# Mutating an antibody Fv against a Roseivirga helix-turn-helix protein

The target was a helix-turn-helix domain-containing protein from Roseivirga, or possibly one domain of it: MSKHNSNLNLQIIPEEQFNSRIDKIEGTLSELLEFVKHINKASVIPNMLTSDQVMEALNIKRWKFDQLIADGELEYIRKGRKIYVPEASIKQYFGIK

The starting Fv, numbered sequentially along each chain, was: VH: QVQLVQSGAEVKKPGSSVKVSCKASGGSLLSVFVSWVRQAPGQGLEWMGWILPVTGTTNYAQKFQGRVIITADESSNTAYMELNSLKSEDTAVYYCAKRAQPIIIRGRRDYIRAFDIWGQGTMVTVSS VL: DIVLTQTPLSLPVSLGDQASISCRSSQSLLDSDGITWLHWYLQKPGQSPKLLIYKVSNRFSGVPDRFSGSGSGTDFTLKISRVEAEDLGVYFCSQVDETGAATFGAGTKLELK

Modelled complex:
Amino acid sequence: MSKHNSNLNLQIIPEEQFNSRIDKIEGTLSELLEFVKHINKASVIPNMLTSDQVMEALNIKRWKFDQLIADGELEYIRKGRKIYVPEASIKQYFGIK
Amino acid sequence: QVQLVQSGAEVKKPGSSVKVSCKASGGSLLSVFVSWVRQAPGQGLEWMGWILPVTGTTNYAQKFQGRVIITADESSNTAYMELNSLKSEDTAVYYCAKRAQPIIIRGRRDYIRAFDIWGQGTMVTVSS
Amino acid sequence: DIVLTQTPLSLPVSLGDQASISCRSSQSLLDSDGITWLHWYLQKPGQSPKLLIYKVSNRFSGVPDRFSGSGSGTDFTLKISRVEAEDLGVYFCSQVDETGAATFGAGTKLELK
């Protein structure tokens, strides 16, 4: 049995639709990061996210988070056995000023 | 420049356990995926699992789930692989190998995701 | 589960010959980003494996240009333009999946006739 595969052989996306998709992604990311920042204030040093907070904010699994750390895509600091990722590093990864 | 040096050969009885060490020099294993790969005599290579020491996360091949434990010790820059409930079929050379880090070319990363440095191998013989 | 099938399992050559080794995957190795994590290793007698080619066609540092890799999808080839004595040993293809799990082909032994 073949895997489910979206049959998107060739799609011409109008510029307006493409720009709208990009704007939506940026807006959603900004909302998630602001929400995580508020949670962070309750438990962690400002402008830092725990590994769990990063995974939730980016909707990624543990192995993807580990890859980003190991490949140097995300900066981190360690305090004891915990890893904290600066918010600025996440913004840099996505190219957000 | 990183080198991986493994512990010496071991002879074990069925039902026992073995713990092989893999010490790095010339660089830290902290942010590096370390895998264990074995090779039975005259056979090919078989991946067992990996660890990322900085997070402590492990991933094991299904064949070894429940029998293998991969750990790392930051202070000694050493990774370990423990294989429990040994059988004669576990007779093999056990290698540790590190995943190559990305190459940086003009600010861009070229990801490799292959094993660039291997330990010398540790022969584990399981016999009565 | 991904299976890598290498052919031939044994390849007798004379020094100076061109050699060609095939690796076939049970499924496409093209990931969602358009990258193929297919690698080649050489294990010389009594030694650990050494990386030769990564991501299908990229020679790793220090690997002579007589080694080349090619292929896509499910079919991959390693070629040696002129075999030298130091090239003898067992060649393995390998793939790495999205979780960092690796699989290896059974190996191709390059040996003198």

All structures and binding effects here were predicted by computer, not measured.

Step 1. Heavy-chain S31->V in CDR-H1 was paired with light-chain E98->D in CDR-L3. The serine had hydrogen-bonded to target Y76, while the glutamate grazed target W63 and Q67. The variant was predicted to bind about as before, so the starting design remained the current lead. V31 packed against Y76, perhaps replacing the hydrogen bond with a nonpolar contact of similar worth, and D98 still brushed W63.

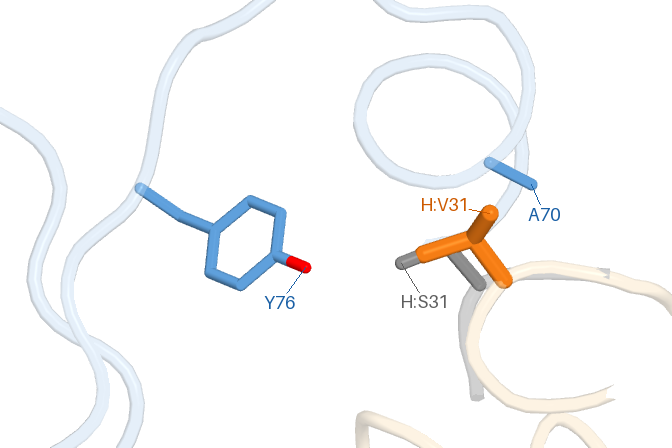
Heavy-chain S31->V beside target A70 and Y76, with the old side chain gray, the new one orange and target residues blue. Dashes in these pictures mark polar contacts in a single prediction; the text goes by what most predictions agree on, which may be fewer bonds.

Step 2. Next came heavy-chain T57->S in CDR-H2 and light-chain A102->V. The threonine had rested against target R62 and D66, hydrogen-bonding to the latter; the alanine had no stable contact. Calculations indicated that the pair favored complex formation, and it became the current lead. S57 hydrogen-bonded to both R62 and D66, while V102 stayed off the target. Shedding a methyl may have freed the hydroxyl to suit this charged patch, though neither mutation was tested alone.

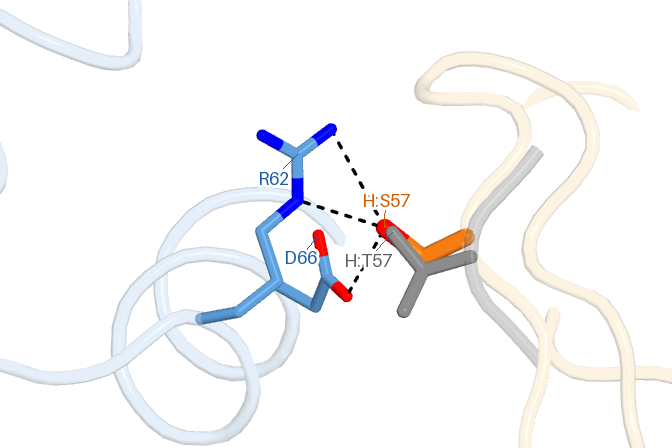
Heavy-chain T57->S with target R62 and D66.

Step 3. Heavy-chain L52->I in CDR-H2 accompanied heavy-chain R113->Y in CDR-H3. The leucine had packed against target D66 and A70, and the arginine skimmed target Q67 and D71. The predicted hold on the target was far looser, and both were dropped. No reliable binding arrangement emerged, leaving no contacts to explain why.

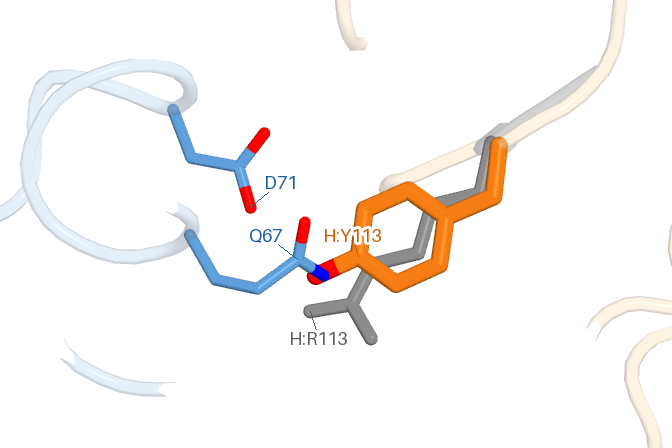
Heavy-chain R113->Y near target Q67 and D71, with the variant overlaid on the earlier design's pose.

Step 4. Heavy-chain R113->Y returned, now with heavy-chain S31->K, replacing the arginine near target Q67 and D71 and the serine bonded to target Y76. This variant was predicted to bind more tightly and took over as the current lead. Y113 packed against Q67 and hydrogen-bonded to Q67 and D71, while K31 lay along target A70 and Y76. These gains apparently outweighed lost packing on target R78. The result also cast suspicion on L52->I in step 3, whose branch near the backbone may have fitted poorly.

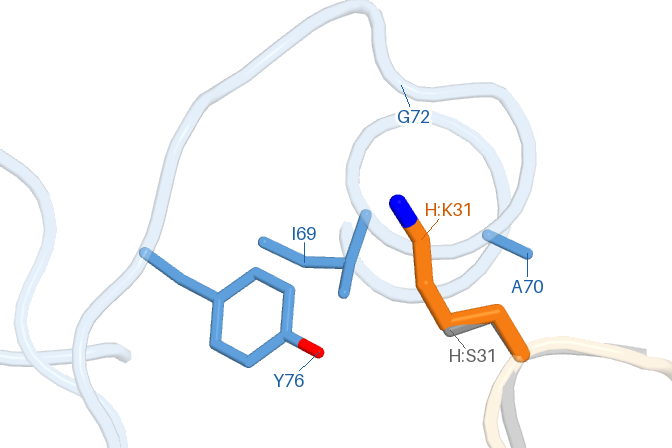
Heavy-chain S31->K among target I69, A70, G72 and Y76, with the old binder overlaid on the new pose.

Step 5. Light-chain D33->T in CDR-L1 came with light-chain E98->Q. The aspartate had no lasting contact, and the glutamate now made a backbone hydrogen bond with target W63. Predicted binding was probably indistinguishable from the current lead's, and neither was kept. T33 stayed clear of the target and Q98 only grazed W63, suggesting that neither negative charge mattered much.

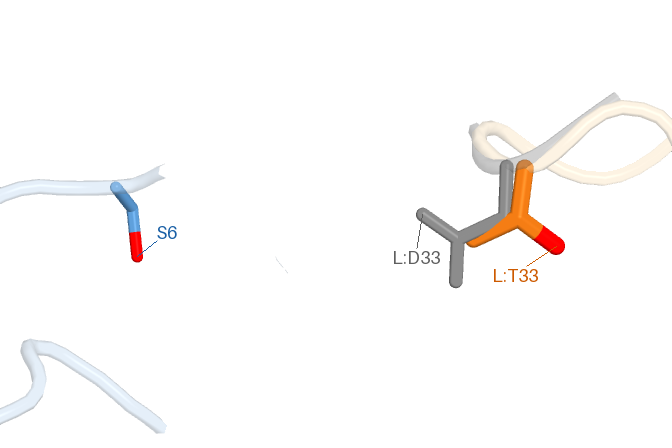
Light-chain D33->T near target S6.

Step 6. This step combined heavy-chain F33->V in CDR-H1 and heavy-chain R109->H in CDR-H3. The phenylalanine had spanned target W63, D66, Q67 and A70; the arginine had bonded to the target D71 backbone and formed a salt bridge with target E73. The variant was predicted to bind much more loosely and was discarded. V33 merely brushed W63, and H109 kept the backbone bond without the salt bridge. Valine was probably too small to cover the helix face, although either loss could have contributed.

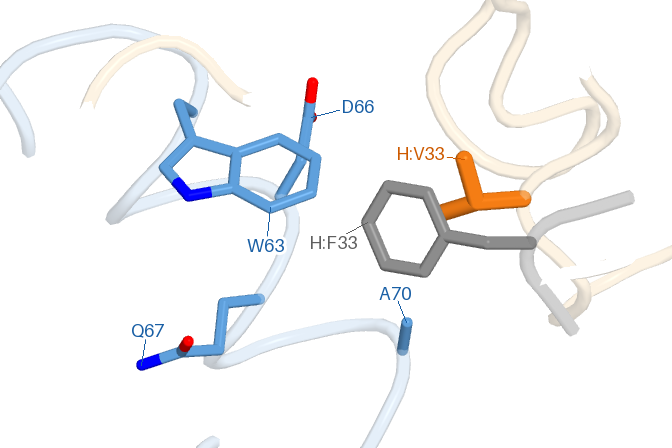
Heavy-chain F33->V against target W63, D66, Q67 and A70.

Step 7. Heavy-chain P102->V in CDR-H3 went in with light-chain G100->A in CDR-L3. The proline had packed against target D71, and the glycine lay lightly against target W63. Calculations indicated that the pair disfavored binding, so the current lead stood. V102 hardly reached D71, A100 left W63, and heavy-chain F33 and W50 lost their W63 packing. Proline and glycine both shape backbones, so either replacement may have shifted a loop.

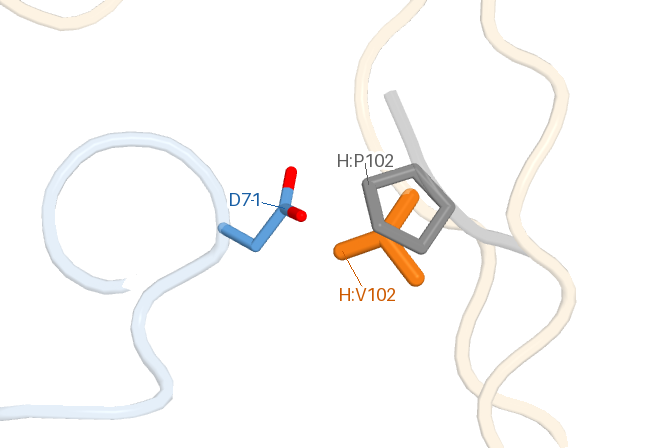
Heavy-chain P102->V beside target D71.

Step 8. The mutations were heavy-chain K31->N, heavy-chain S57->T and light-chain V96->I. The lysine had lain on target A70 and Y76, the serine bonded to target D66, and the valine grazed target W63. The modelled grip was looser, and the set was dropped. N31 hydrogen-bonded to Y76, T57 bonded to and packed against D66, and I96 packed against W63. Those contacts did not clearly explain the decline, though the step removed residues introduced in both earlier gains.

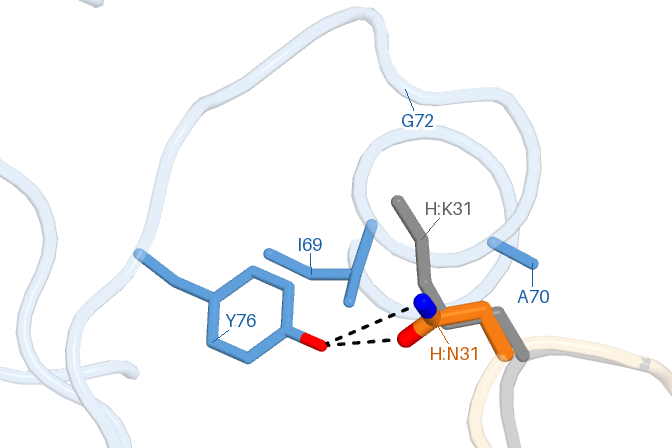
Heavy-chain K31->N with target I69, A70, G72 and Y76.

Step 9. Heavy-chain L52->Y, V54->L and Y113->A were made together. The old residues had touched, respectively, target D66 and A70, target Y76, and target Q67 and D71. The variant was computed to be far worse than the current lead and was set aside. Y52 added a hydrogen bond to the A70 backbone and L54 reached target R78 and I83, but A113 lost contact altogether. Removing the tyrosine's bonds, crowding position 52, or both could have been responsible.

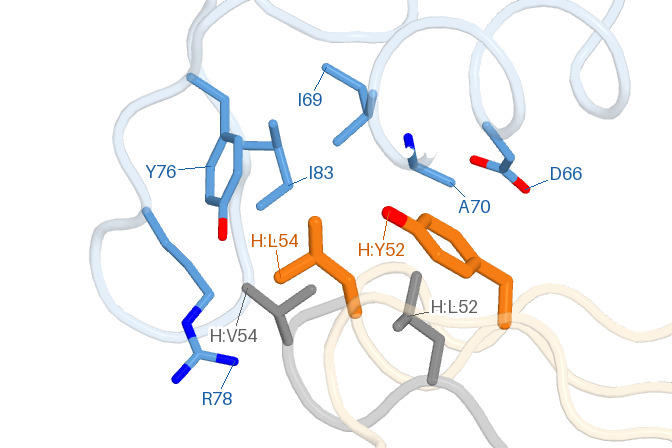
Heavy-chain V54->L and L52->Y among target D66, I69, A70, Y76, R78 and I83.

Step 10. Heavy-chain F33->H and L52->D replaced the ring lying across target W63, D66, Q67 and A70 and the leucine on D66 and A70. Binding was expected to be far weaker, and neither was retained. The complex could not be placed with confidence, so contacts offered no explanation. Plausibly, polar groups suited this patch poorly, especially an aspartate facing the negatively charged D66.

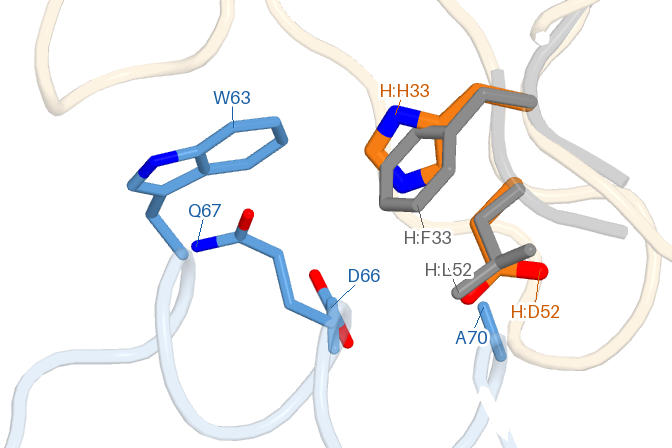
Heavy-chain F33->H and L52->D near target W63, D66, Q67 and A70, with the variant overlaid on the earlier design's pose.

Step 11. Heavy-chain R109->S joined light-chain V96->T and E98->D. The arginine had engaged target E73 and the D71 backbone, while both light-chain residues bordered target W63, E98 through a backbone bond. The variant was predicted to bind much as before, leaving the current lead in place. S109 lost contact, and T96 and D98 only skimmed W63. The salt bridge thus seemed dispensable, pointing to F33->V as the likelier problem in step 6.

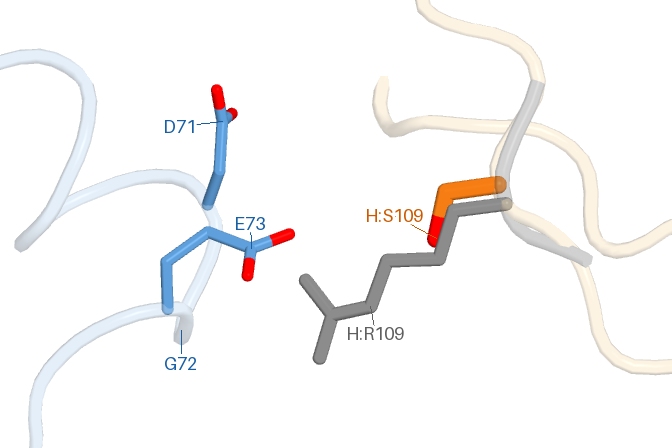
Heavy-chain R109->S near target D71, G72 and E73.

Step 12. Heavy-chain L30->Q in CDR-H1 was tried with heavy-chain Y111->N in CDR-H3. The leucine had grazed target Y76 and R78; the tyrosine had packed against target D71 and hydrogen-bonded to target E73. Calculations strongly disfavored this complex, and the pair was dropped. Q30 gained a hydrogen bond to R78, but N111 scarcely met D71. Asparagine probably lacked the reach to replace the ring and its hydroxyl.

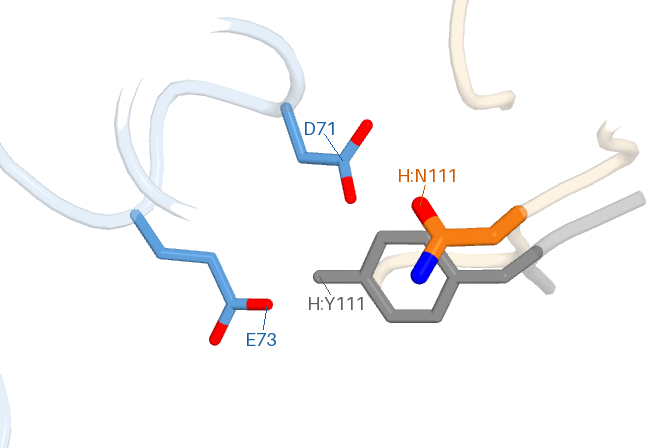
Heavy-chain Y111->N with target D71 and E73.

Step 13. Heavy-chain F33->Y came with light-chain T99->D and G100->E. The phenylalanine had covered the target helix from W63 to A70, and both light-chain residues brushed W63. The predicted hold was looser, so none carried forward. Y33 only skimmed target D66 and Q67, D99 lost contact, and E100 grazed target M1. Heavy-chain R99 also lost its salt bridge to target D71. The added hydroxyl or the new charges may have nudged the helix out of position.

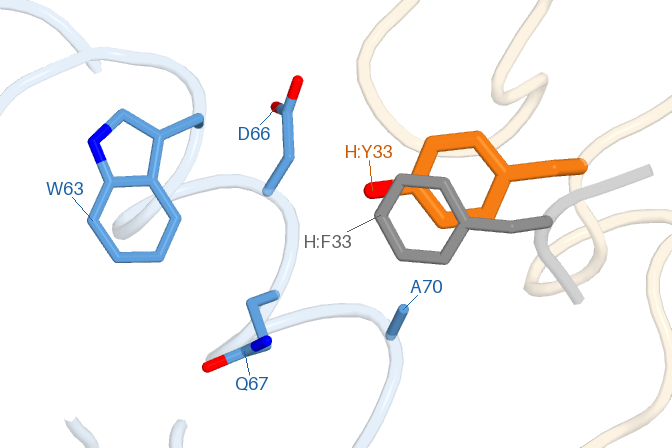
Heavy-chain F33->Y beside target W63, D66, Q67 and A70.

Step 14. Heavy-chain L52->F and light-chain G100->F replaced the leucine on target D66 and A70 and the glycine beside target W63. Modelled binding fell far below the current lead's, and both were discarded. F52 extended to target I69, and F100 packed against W63 and target Q67. However, heavy-chain F33 lost W63 and heavy-chain Y113 lost its bond to target D71, suggesting that the added bulk displaced more useful contacts.

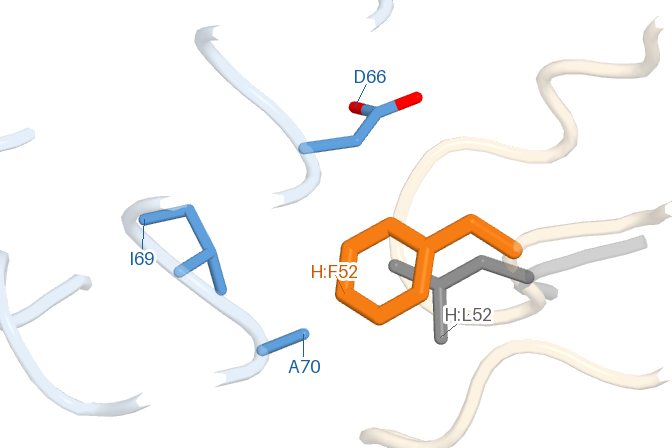
Heavy-chain L52->F with target D66, I69 and A70.

Step 15. Heavy-chain F33->L was paired with heavy-chain R99->L in CDR-H3, removing the ring across the target helix and the salt bridge to target D71. This variant was expected to bind more loosely and was not kept. L33 held only target W63, L99 brushed W63 and target Q67, and heavy-chain Y113 lost its hydrogen bonds. Leucine seemed unable to match phenylalanine's broad, flat surface, though the cost could have come from either site.

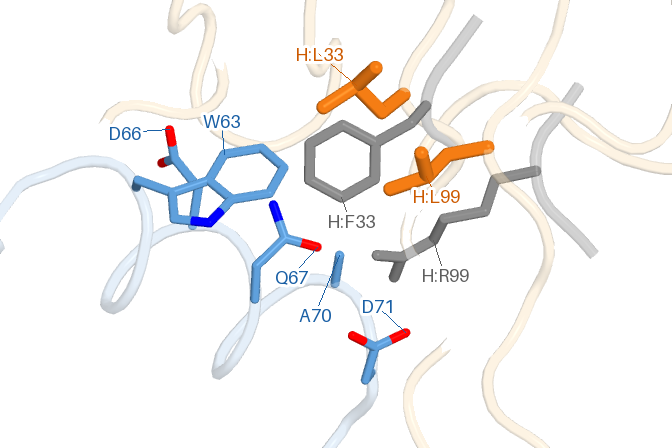
Heavy-chain F33->L and R99->L among target W63, D66, Q67, A70 and D71.

Step 16. Heavy-chain R99->M and P102->L were combined with light-chain T99->N. The arginine had formed a salt bridge with target D71, the proline packed against D71, and the threonine grazed target W63. The variant was predicted to bind more tightly and became the current lead. M99 packed against W63, as heavy-chain Y113 now did too. L102 packed against D71 and made a backbone hydrogen bond with it, while N99 brushed target K61 and W63. Flexible methionine may have fitted the tryptophan well, and unlike proline, leucine has a backbone NH to offer, but the credit could not be divided.

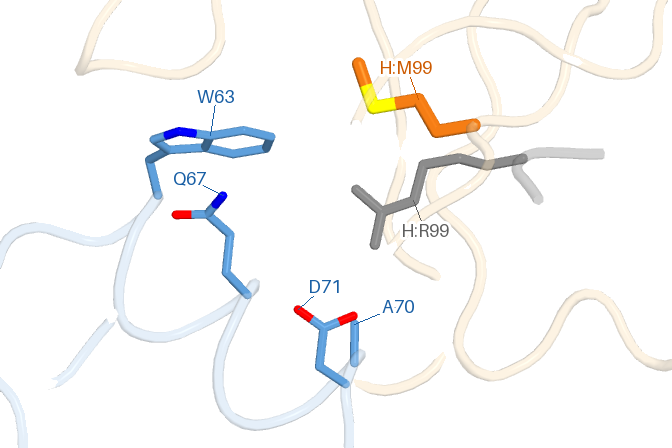
Heavy-chain R99->M with target W63, Q67, A70 and D71.

That design was the best overall, with a confidently modelled interface and far better predicted binding than the start. It carried heavy-chain S31->K, T57->S, R99->M, P102->L and R113->Y, plus light-chain T99->N and A102->V.

Its sequence was: VH: QVQLVQSGAEVKKPGSSVKVSCKASGGSLLKVFVSWVRQAPGQGLEWMGWILPVTGSTNYAQKFQGRVIITADESSNTAYMELNSLKSEDTAVYYCAKMAQLIIIRGRRDYIYAFDIWGQGTMVTVSS VL: DIVLTQTPLSLPVSLGDQASISCRSSQSLLDSDGITWLHWYLQKPGQSPKLLIYKVSNRFSGVPDRFSGSGSGTDFTLKISRVEAEDLGVYFCSQVDENGAVTFGAGTKLELK

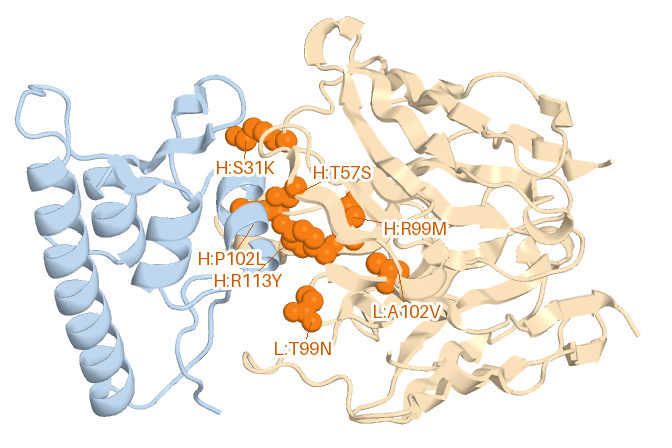
The whole final complex, with the target pale blue, the binder pale orange and side chains that differ from the start as orange spheres.

Taken together, the predictions favored a binder that covered the target helix from W63 to D71, mostly with its heavy chain. Heavy-chain F33 and L52 supplied the central nonpolar packing, and target W63 was further surrounded by heavy-chain W50, M99 and Y113 and light-chain V96. The target's acidic residues suited hydroxyls: small heavy-chain T55 and S57 for D66, and the long-reaching heavy-chain Y113 and Y111 for D71 and E73. Heavy-chain L102 added packing and a backbone bond at D71, while heavy-chain K31 and V54 covered target A70 and Y76.

The salt bridges from heavy-chain R99 and R109 appeared optional; the one from heavy-chain framework E74 to target R78 was never tested. The predictions argued against replacing heavy-chain F33 or L52, shortening heavy-chain Y111 or Y113, or enlarging light-chain G100. Every variant that did so was computed to bind worse, although each also carried other mutations.